A binder to this DUF3617 family protein from Sphingomonadales faced a problem of mixed chemistry. The site combined a largely apolar helix, a loop bearing hydrophobic side chains, and strands rich in small and polar residues. A helical minibinder of 94 residues had to cover the oily patches while supplying partners for the hydrogen-bonding groups between them.

Target sequence: MMKTTAFLAAIVAATTATAATAQTFTFQSMANSPAMAMSNKAPDGRTYGAAAFSGSGETSWADGKKSKYTFKCITMSQPPHDSIFMSHMMCDVAASDGNFFVTFGCNNMSADEQGCVGGLAGTSGVYAGKSGGLTSHGKGAASNGTGQWND

Starting binder: SSRRDRDRDRLIRRLREILREQKELLDELHDFFDRRGRMTENTEYLIENAAMFIDKGNKSDNPADIEYLIQIIGMLFQMLLQFYEQAIAEERRR

This is the structural model for those sequences.
């Protein structure tokens, strides 16, 4: 009885105190067809490749505000001895309220789904000088996720 | 074995204990969202990613990698706990 409720309350209190940040957001995006793509399937079934692509999306903030953005990304596979991520991606994001850069590490979650975690670095506008973290989950050209800006 | 080996082994054991505690918290959060009918696409993805990174950490013998994984998992928990806080607040308004 007391263990579960007290345990969650203690974790929430400690996390809230250490993670008091400016703003949490969710997002949804759609990628265009890649401007450049290459891939090969290894005999063990793993696909290696790289791509450059662009797209657009919308951020929804905790206070109900929305902002639209476009992005340009590059991605590439990692060698098999990277035990943490199968690929990396870097994105330059231009939003209506400022610009930021994202660096992601990514893994396949299933045959056609990819999960990424990464960091945010603000370059202009309301994001200038700020950092944060985010996750994304993609299937096909669509992706969605959650992020949090610190500071 | 050397002192360096003993120190590294002790560190790995401490890091794996942290992973075990993270797994317990993840299971509690998963149960919370399921039982309250509050599992969303975003919370499901956060849980799936955290579980994957916990598994990678439990399989690693590299303390630097395990430390990095613990930090990644922590970031995912910050977002999960935001959703937990929202759920508690909404239930309190009733």
């Amino acid at each position: 009885m007391m263990k579960t409720t007290a345990f969650l309350a203690a974790i929430v209190a400690a996390t809230t105190a250490t993670a008091a940040t400016a703003q949490t957001f969710t997002f949804q995006s759609m990628a265009n067809s890649p401007a450049m793509a290459m891939s090969n399937k290894a005999p063990d079934g793993r696909t290696y490749g790289a791509a450059a692509f662009s797209g657009s999306g919308e951020t929804s903030w905790a206070d109900g505000k929305k902002s639209k953005y476009t992005f340009k990304c590059i991605t590439m596979s990692q060698p098999p001895h990277d035990s943490i991520f199968m690929s990396h991606m870097m994105c330059d994001v231009a939003a209506s309220d400022g610009n930021f850069f994202v660096t992601f590490g990514c893994n396949n979650m299933s045959a056609d789904e990819q999960g990424c975690v990464g960091g945010l670095a603000g370059t202009s506008g309301v994001y200038a000088g700020k950092s944060g973290g985010l996750t994304s989950h993609g299937k096909g050209a669509a992706s969605n996720g959650t992020g949090q800006w610190n500071d | 074995s050397s002192r360096r080996d003993r120190d590294r082994d002790r560190l790995i054991r401490r890091l794996r204990e942290i992973l075990r505690e993270q797994k317990e918290l993840l299971d509690e959060l998963h149960d919370f969202f399921d039982r309250r009918g509050r599992m969303t696409e975003n919370t499901e993805y956060l849980i799936e990613n955290a579980a994957m990174f916990i598994d990678k950490g439990n399989k690693s013998d590299n303390p630097a990698d395990i430390e990095y994984l613990i930090q990644i998992i922590g970031m995912l928990f910050q977002m999960l706990l935001q959703f937990y806080e929202q759920a508690i607040a909404e239930e309190r308004r009733r």

All structures and binding effects described here were computed, and none was tested by experiment. Each design was compared with the parent sequence, meaning the best binder up to that point.

## Design 1: E28Q, K56R, L81E

Binder E28, in helix 1, lay against target F7 and L8, and L81, in helix 3, against target V12. K56, in helix 2, touched target I84 and hydrogen-bonded to the backbone of S83. Compared with the parent sequence, this design showed a large loss of predicted affinity. No reliable pose emerged. Placing a carboxylate against valine was a plausible cost, though the substitutions could not be separated.

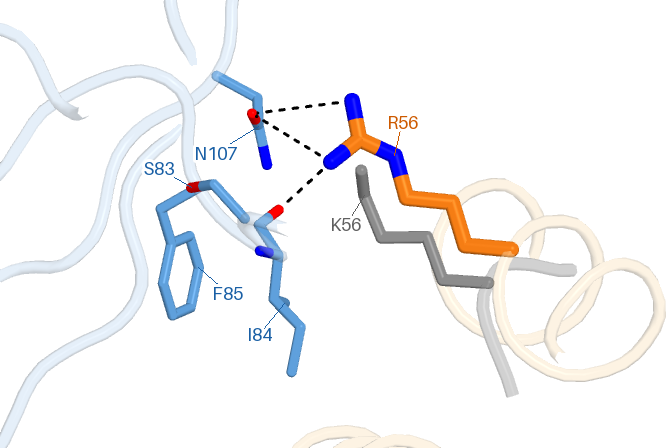
K56R near target S83, I84, F85 and N107, with the old side chain gray, the new one orange and target residues blue. Only one of the repeated predictions is pictured each time, with dashes for its possible hydrogen bonds; only those that persist from model to model count as bonds in the text.

## Design 2: L76G, L81V, E85F

In helix 3, L76 rested on target T135, while L81 and E85 both met target V12. The model suggested that these substitutions hindered recognition. V81 touched target I11 and V12, and F85 of the binder reached V12 and T16, but G76 had no lasting contact. Glycine probably left a gap over the strand and loosened the helix.

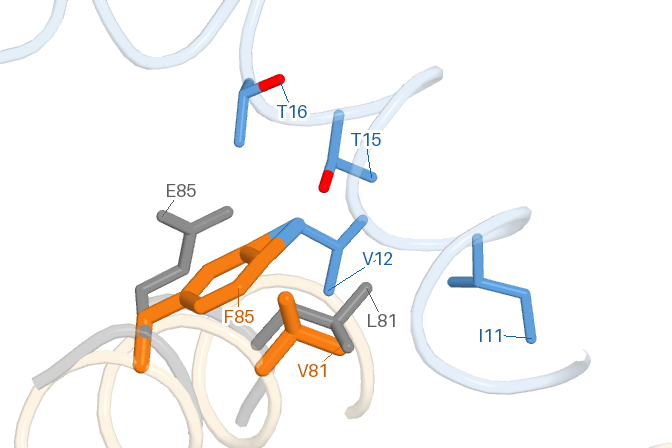
L81V and E85F beside target I11, V12, T15 and T16.

## Design 3: L29I, F83T

L29, in helix 1, contacted target L8, and F83, in helix 3, covered target T146. This design was predicted to bind more loosely. I29 only grazed L8, T83 made no consistent contact, and binder N42 lost its hydrogen bond to target N144. Both replacements appeared to lack the reach of the originals.

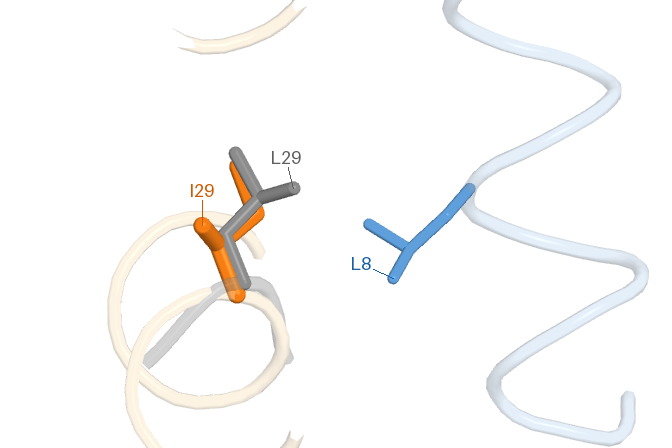
L29I next to target L8.

## Design 4: Y45N, K56Q

Both sites lay in helix 2, with Y45 against target H137 and N144, and K56 against the target loop at S83 and I84. Predicted affinity turned out higher, and this design became the parent sequence.

N45 kept the H137 contact and hydrogen-bonded to N144. Q56 bonded to the backbone of S83 and I84 and to target N107. Nearby, binder N49 gained bonds to target T135 and the backbone of S136. Amides both donate and accept hydrogen bonds, which probably suited this polar surface, although neither substitution was tried alone.

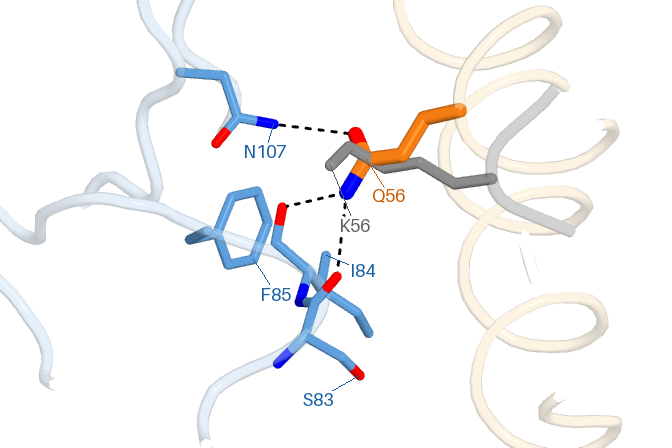
K56Q among target S83, I84, F85 and N107.

## Design 5: M79I, Q82N, Q86D

In helix 3, M79 lay across target L134, T146, G147 and Q148. Q82 brushed target A19, T24 and Q148, and Q86 brushed target A62. The variant showed much poorer predicted binding. I79 retained the methionine's partners, N82 touched T24 and hydrogen-bonded to Q148, and D86 had no regular partner. These contacts did not explain so large a decline, though the added negative charge might have contributed.

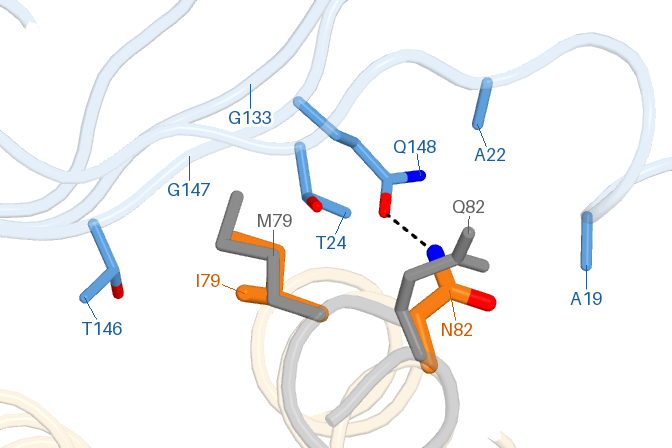
M79I and Q82N near target T24, T146, G147 and Q148.

## Design 6: L25Y, F32L, L76N

In helix 1, L25 touched target F7 and I11, and F32 touched target L8. L76 sat on target T135. The computed verdict was a severe worsening, with no dependable pose. A polar residue at 76 or reduced bulk at 32 might have disrupted packing, but the cause remained unresolved.

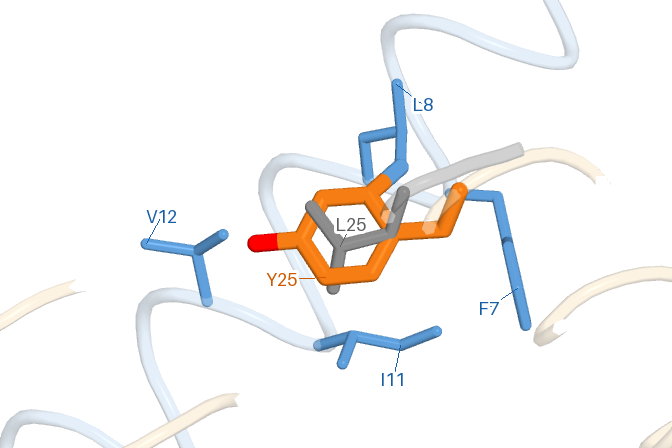
L25Y with target F7, L8, I11 and V12.

## Design 7: R36Y, Q82R

R36, in helix 1, had no persistent target contact, and Q82 lightly touched target A19, T24 and Q148. Relative to the parent sequence, modeled affinity fell sharply. Y36 remained unengaged, while R82 touched T24 and bonded to the backbone of A19. Binder M79 lost contact with Q148, suggesting that the long arginine disturbed its neighbor, although this was a thin explanation for so large a loss.

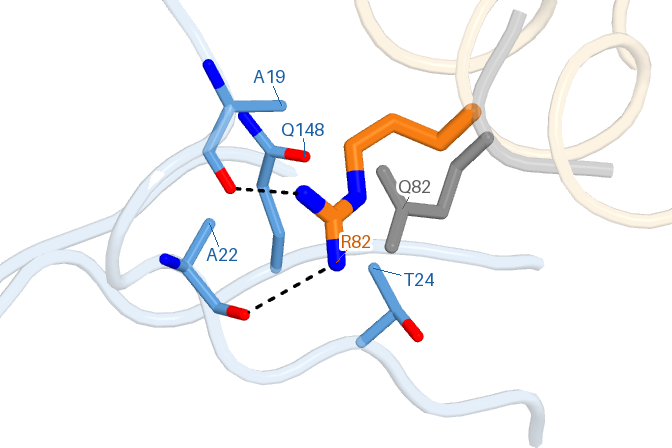
Q82R beside target A19, A22, T24 and Q148.

## Design 8: I72K, M75F, L76P

These helix 3 residues faced the target's strands: I72 met V117, M75 met V117 and G133, and L76 met T135. The model indicated that the substitutions greatly hindered recognition, and it gave no trustworthy pose. Lysine brought charge to an apolar contact, and proline removed a backbone hydrogen-bond donor within the helix. Either could have been damaging, which left the effect of F75 unknown.

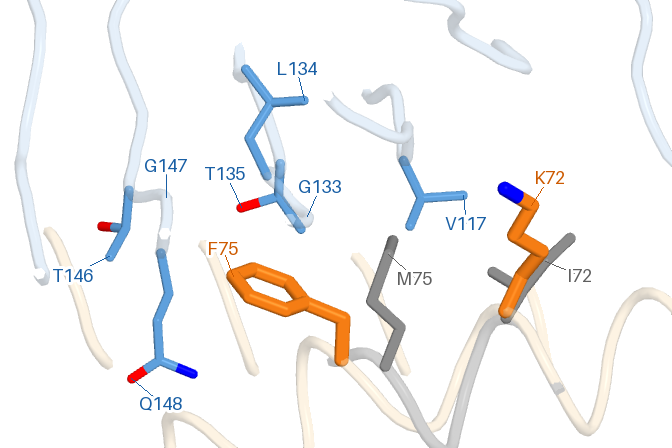
M75F and I72K near target V117, G133, L134 and T135.

## Design 9: L46A, M79I, Q82N

L46, in helix 2, touched target T146. M79 spanned target L134 and T146 through Q148, and Q82 skimmed target A19, T24 and Q148. This design was predicted to bind more tightly and became the parent sequence.

I79 preserved the packing, and N82 again touched T24 and bonded to Q148. A46 made only faint contact, while binder N42 gained hydrogen bonds to target N144 and the backbone of G145, and N45 lost its bond to N144. The smaller alanine may have let helix 2 settle against the strand. Because design 5 also carried M79I and Q82N, the contrast pointed to a benefit from L46A, a penalty from Q86D, or both.

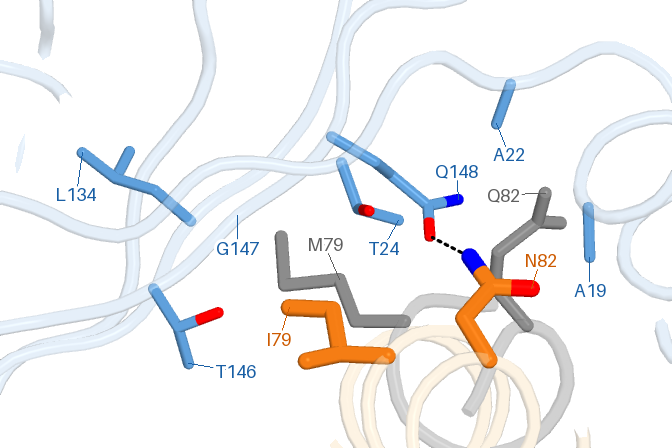
M79I and Q82N with target T24, L134, T146, G147 and Q148.

## Design 10: N49Y, Q71Y, F83Q

N49, in helix 2, lay on target G115 and hydrogen-bonded to T135, H137 and the backbone of C116 and S136. In helix 3, Q71 had no stable contact and F83 covered target T146. Computed affinity came out far lower, and the binder could not be placed with confidence. Tyrosine was probably too large to reproduce the asparagine's close network, and Q83 also sacrificed apolar surface.

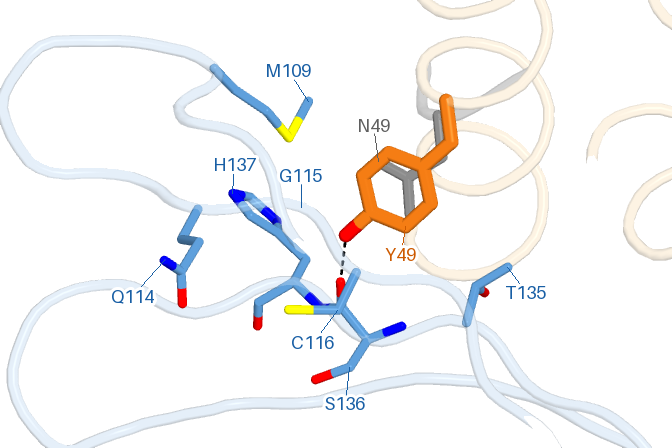
N49Y near target G115, C116, T135, S136 and H137.

## Design 11: L11I, R14V, I79V

Binder L11 and R14, in helix 1, made no sustained target contact, whereas I79 covered target L134 and T146 through Q148. The variant showed much poorer predicted binding and no credible pose. Valine may have underfilled the site at 79, or the added β-branched residues may have destabilized helix 1.

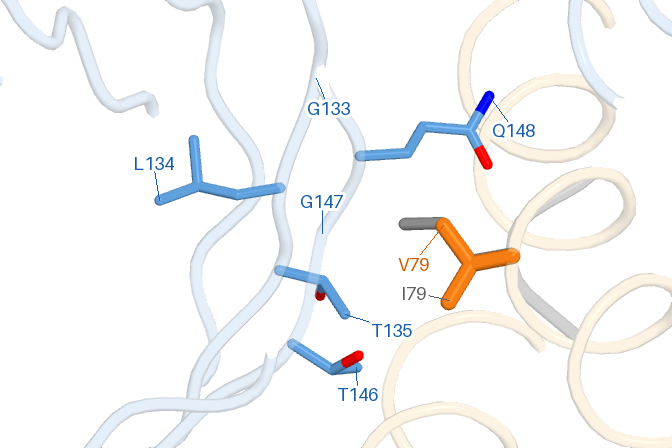
I79V, laid onto the earlier design's pose, near target L134, T146, G147 and Q148.

## Design 12: N49H, M52Y

N49 held its network around target T135, S136 and H137, and M52, a turn further along helix 2, lay on target N107, M109 and G115. Binding was predicted to worsen greatly. H49 touched M109 and G115 but kept only the hydrogen bond to T135. Y52 lost G115, and binder N45 lost its bond to H137. The rings apparently fitted this surface less closely than a compact amide and a flexible methionine.

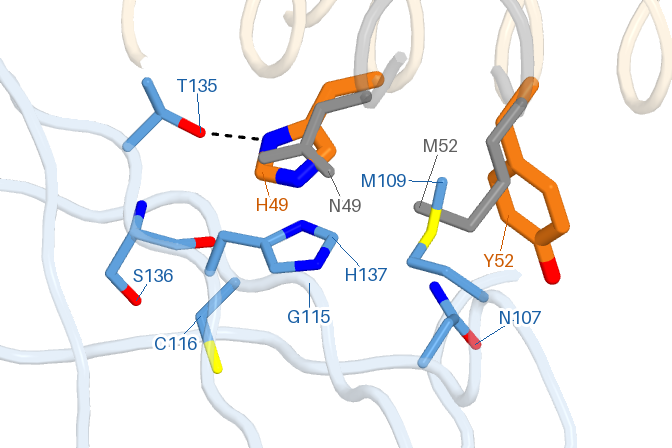
N49H and M52Y among target N107, M109, G115, T135 and H137.

## Design 13: L25Y, L76I, F83M

In this parent sequence, L25 had no consistent target contact, L76 rested on target T135, and F83 on target T146. The new binder showed a gain in predicted affinity and replaced the parent sequence.

Y25 reached target L8, I76 bridged V117 and T135, and M83 spanned T24 and T146. Binder Q86 gained a hydrogen bond to the backbone of target A22, and N45 regained its bond to N144 as N42 lost its own. Broader coverage by largely apolar side chains was the likely benefit, though no single substitution could claim it. The result also suggested that L25Y had not been the main liability in design 6.

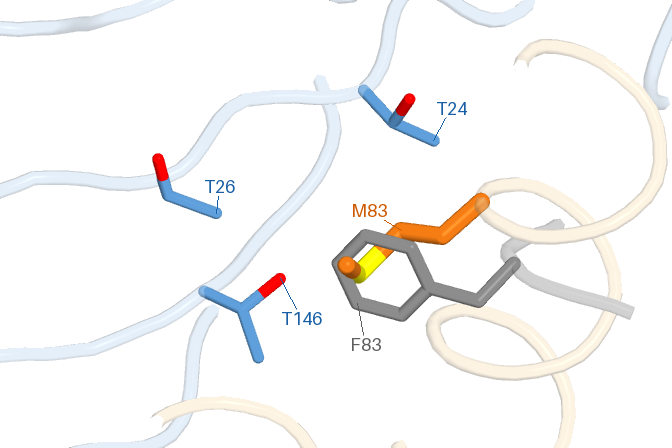
F83M near target T24, T26 and T146, with the old binder laid onto the new pose.

## Design 14: F53I, Q56M

In helix 2, F53 contacted target F85 and V117, and Q56 hydrogen-bonded to target N107 and the backbone of I84. The model suggested that recognition was strongly hindered. The pose shifted, I53 kept only V117, and M56 touched I84 and F85 without those hydrogen bonds. Binder Y68 and I72 also lost their hold on the loop. The ring and the amide had probably anchored this region together.

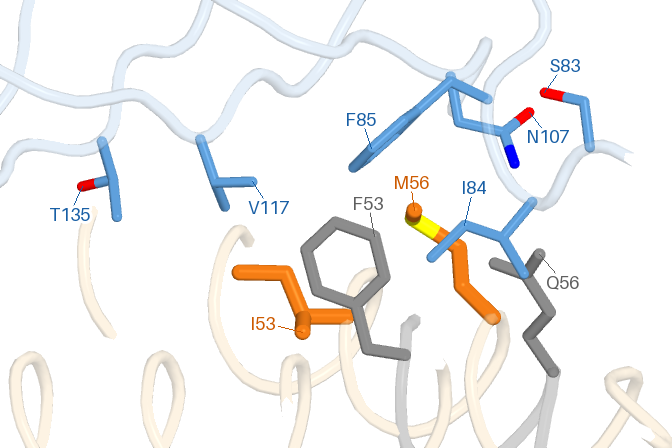
Q56M and F53I near target I84, F85, N107 and V117.

## Design 15: I18V, G74A

Neither I18, in helix 1, nor G74, in helix 3, regularly touched the target. This design was expected to bind about as well as the parent sequence, which was retained. V18 and A74 also stayed clear of the target, consistent with tolerance of small changes outside the interface.

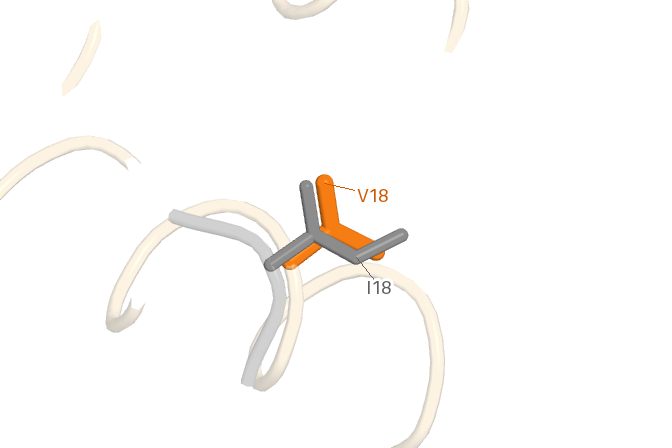
I18V, with no target residue close enough to be drawn.

## Design 16: F53W, D65R, E90G

F53 lay on target F85 and V117. In helix 3, D65 touched target I84, and E90 touched target A62 and D63. Predicted affinity turned out lower. W53 spread onto target I84, G105, N107 and their neighbors, R65 formed a salt bridge with target D82, and G90 lost contact. However, binder N49 lost its bond to T135, and Q56 its bond to the I84 backbone. The larger ring may have displaced these polar anchors, offsetting the added contacts.

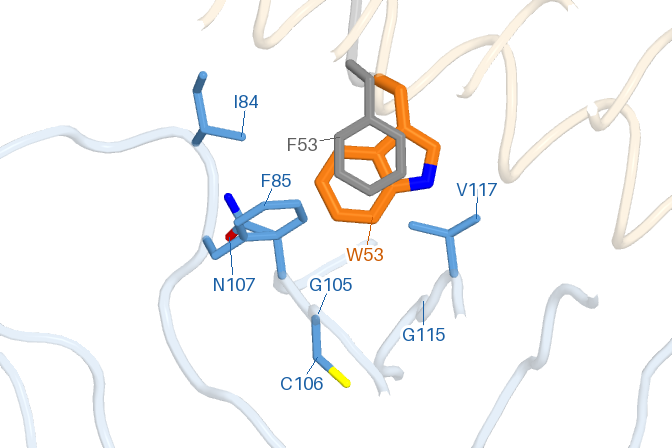
F53W among target I84, F85, G105, N107 and V117.

## What the predictions favored

The best binder was design 13, which carried Y45N and K56Q, then L46A, M79I and Q82N, then L25Y, L76I and F83M. It had a confidently modeled interface and was predicted to bind far better than the starting binder.

Final binder: SSRRDRDRDRLIRRLREILREQKEYLDELHDFFDRRGRMTENTENAIENAAMFIDQGNKSDNPADIEYLIQIIGMIFQILLNMYEQAIAEERRR

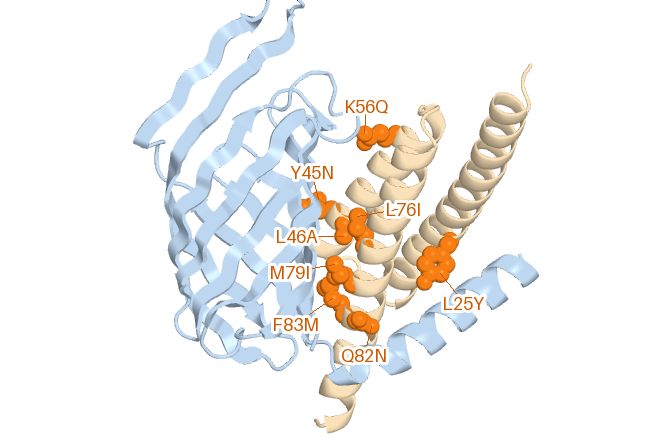
The final complex, with the target pale blue, the binder pale orange and side chains that differ from the start shown as orange spheres.

The predictions favored amides where the target offered polar groups: binder N45 and N49 at the T135–H137 strand, Q56 at N107 and the loop backbone, and N82 and Q86 around Q148 and T24. Between them, the models preferred apolar side chains of matched size. These were binder F53, Y68 and I72 at the target's I84–F85 loop, M52 over M109 and G115, and I76, I79 and M83 across the strands, with a small alanine at 46. Binder Y25 and L81 covered the target helix.

Because substitutions came in groups, the cautions applied to combinations. Predicted binding suffered in designs with rings at 49 and 52, a smaller or larger residue at 53, short or polar residues at 83, glycine, proline or asparagine at 76, or new charges at 72, 81, 82 or 86. Added contact appeared most useful when it left the hydrogen bonds of N49 and Q56 largely intact.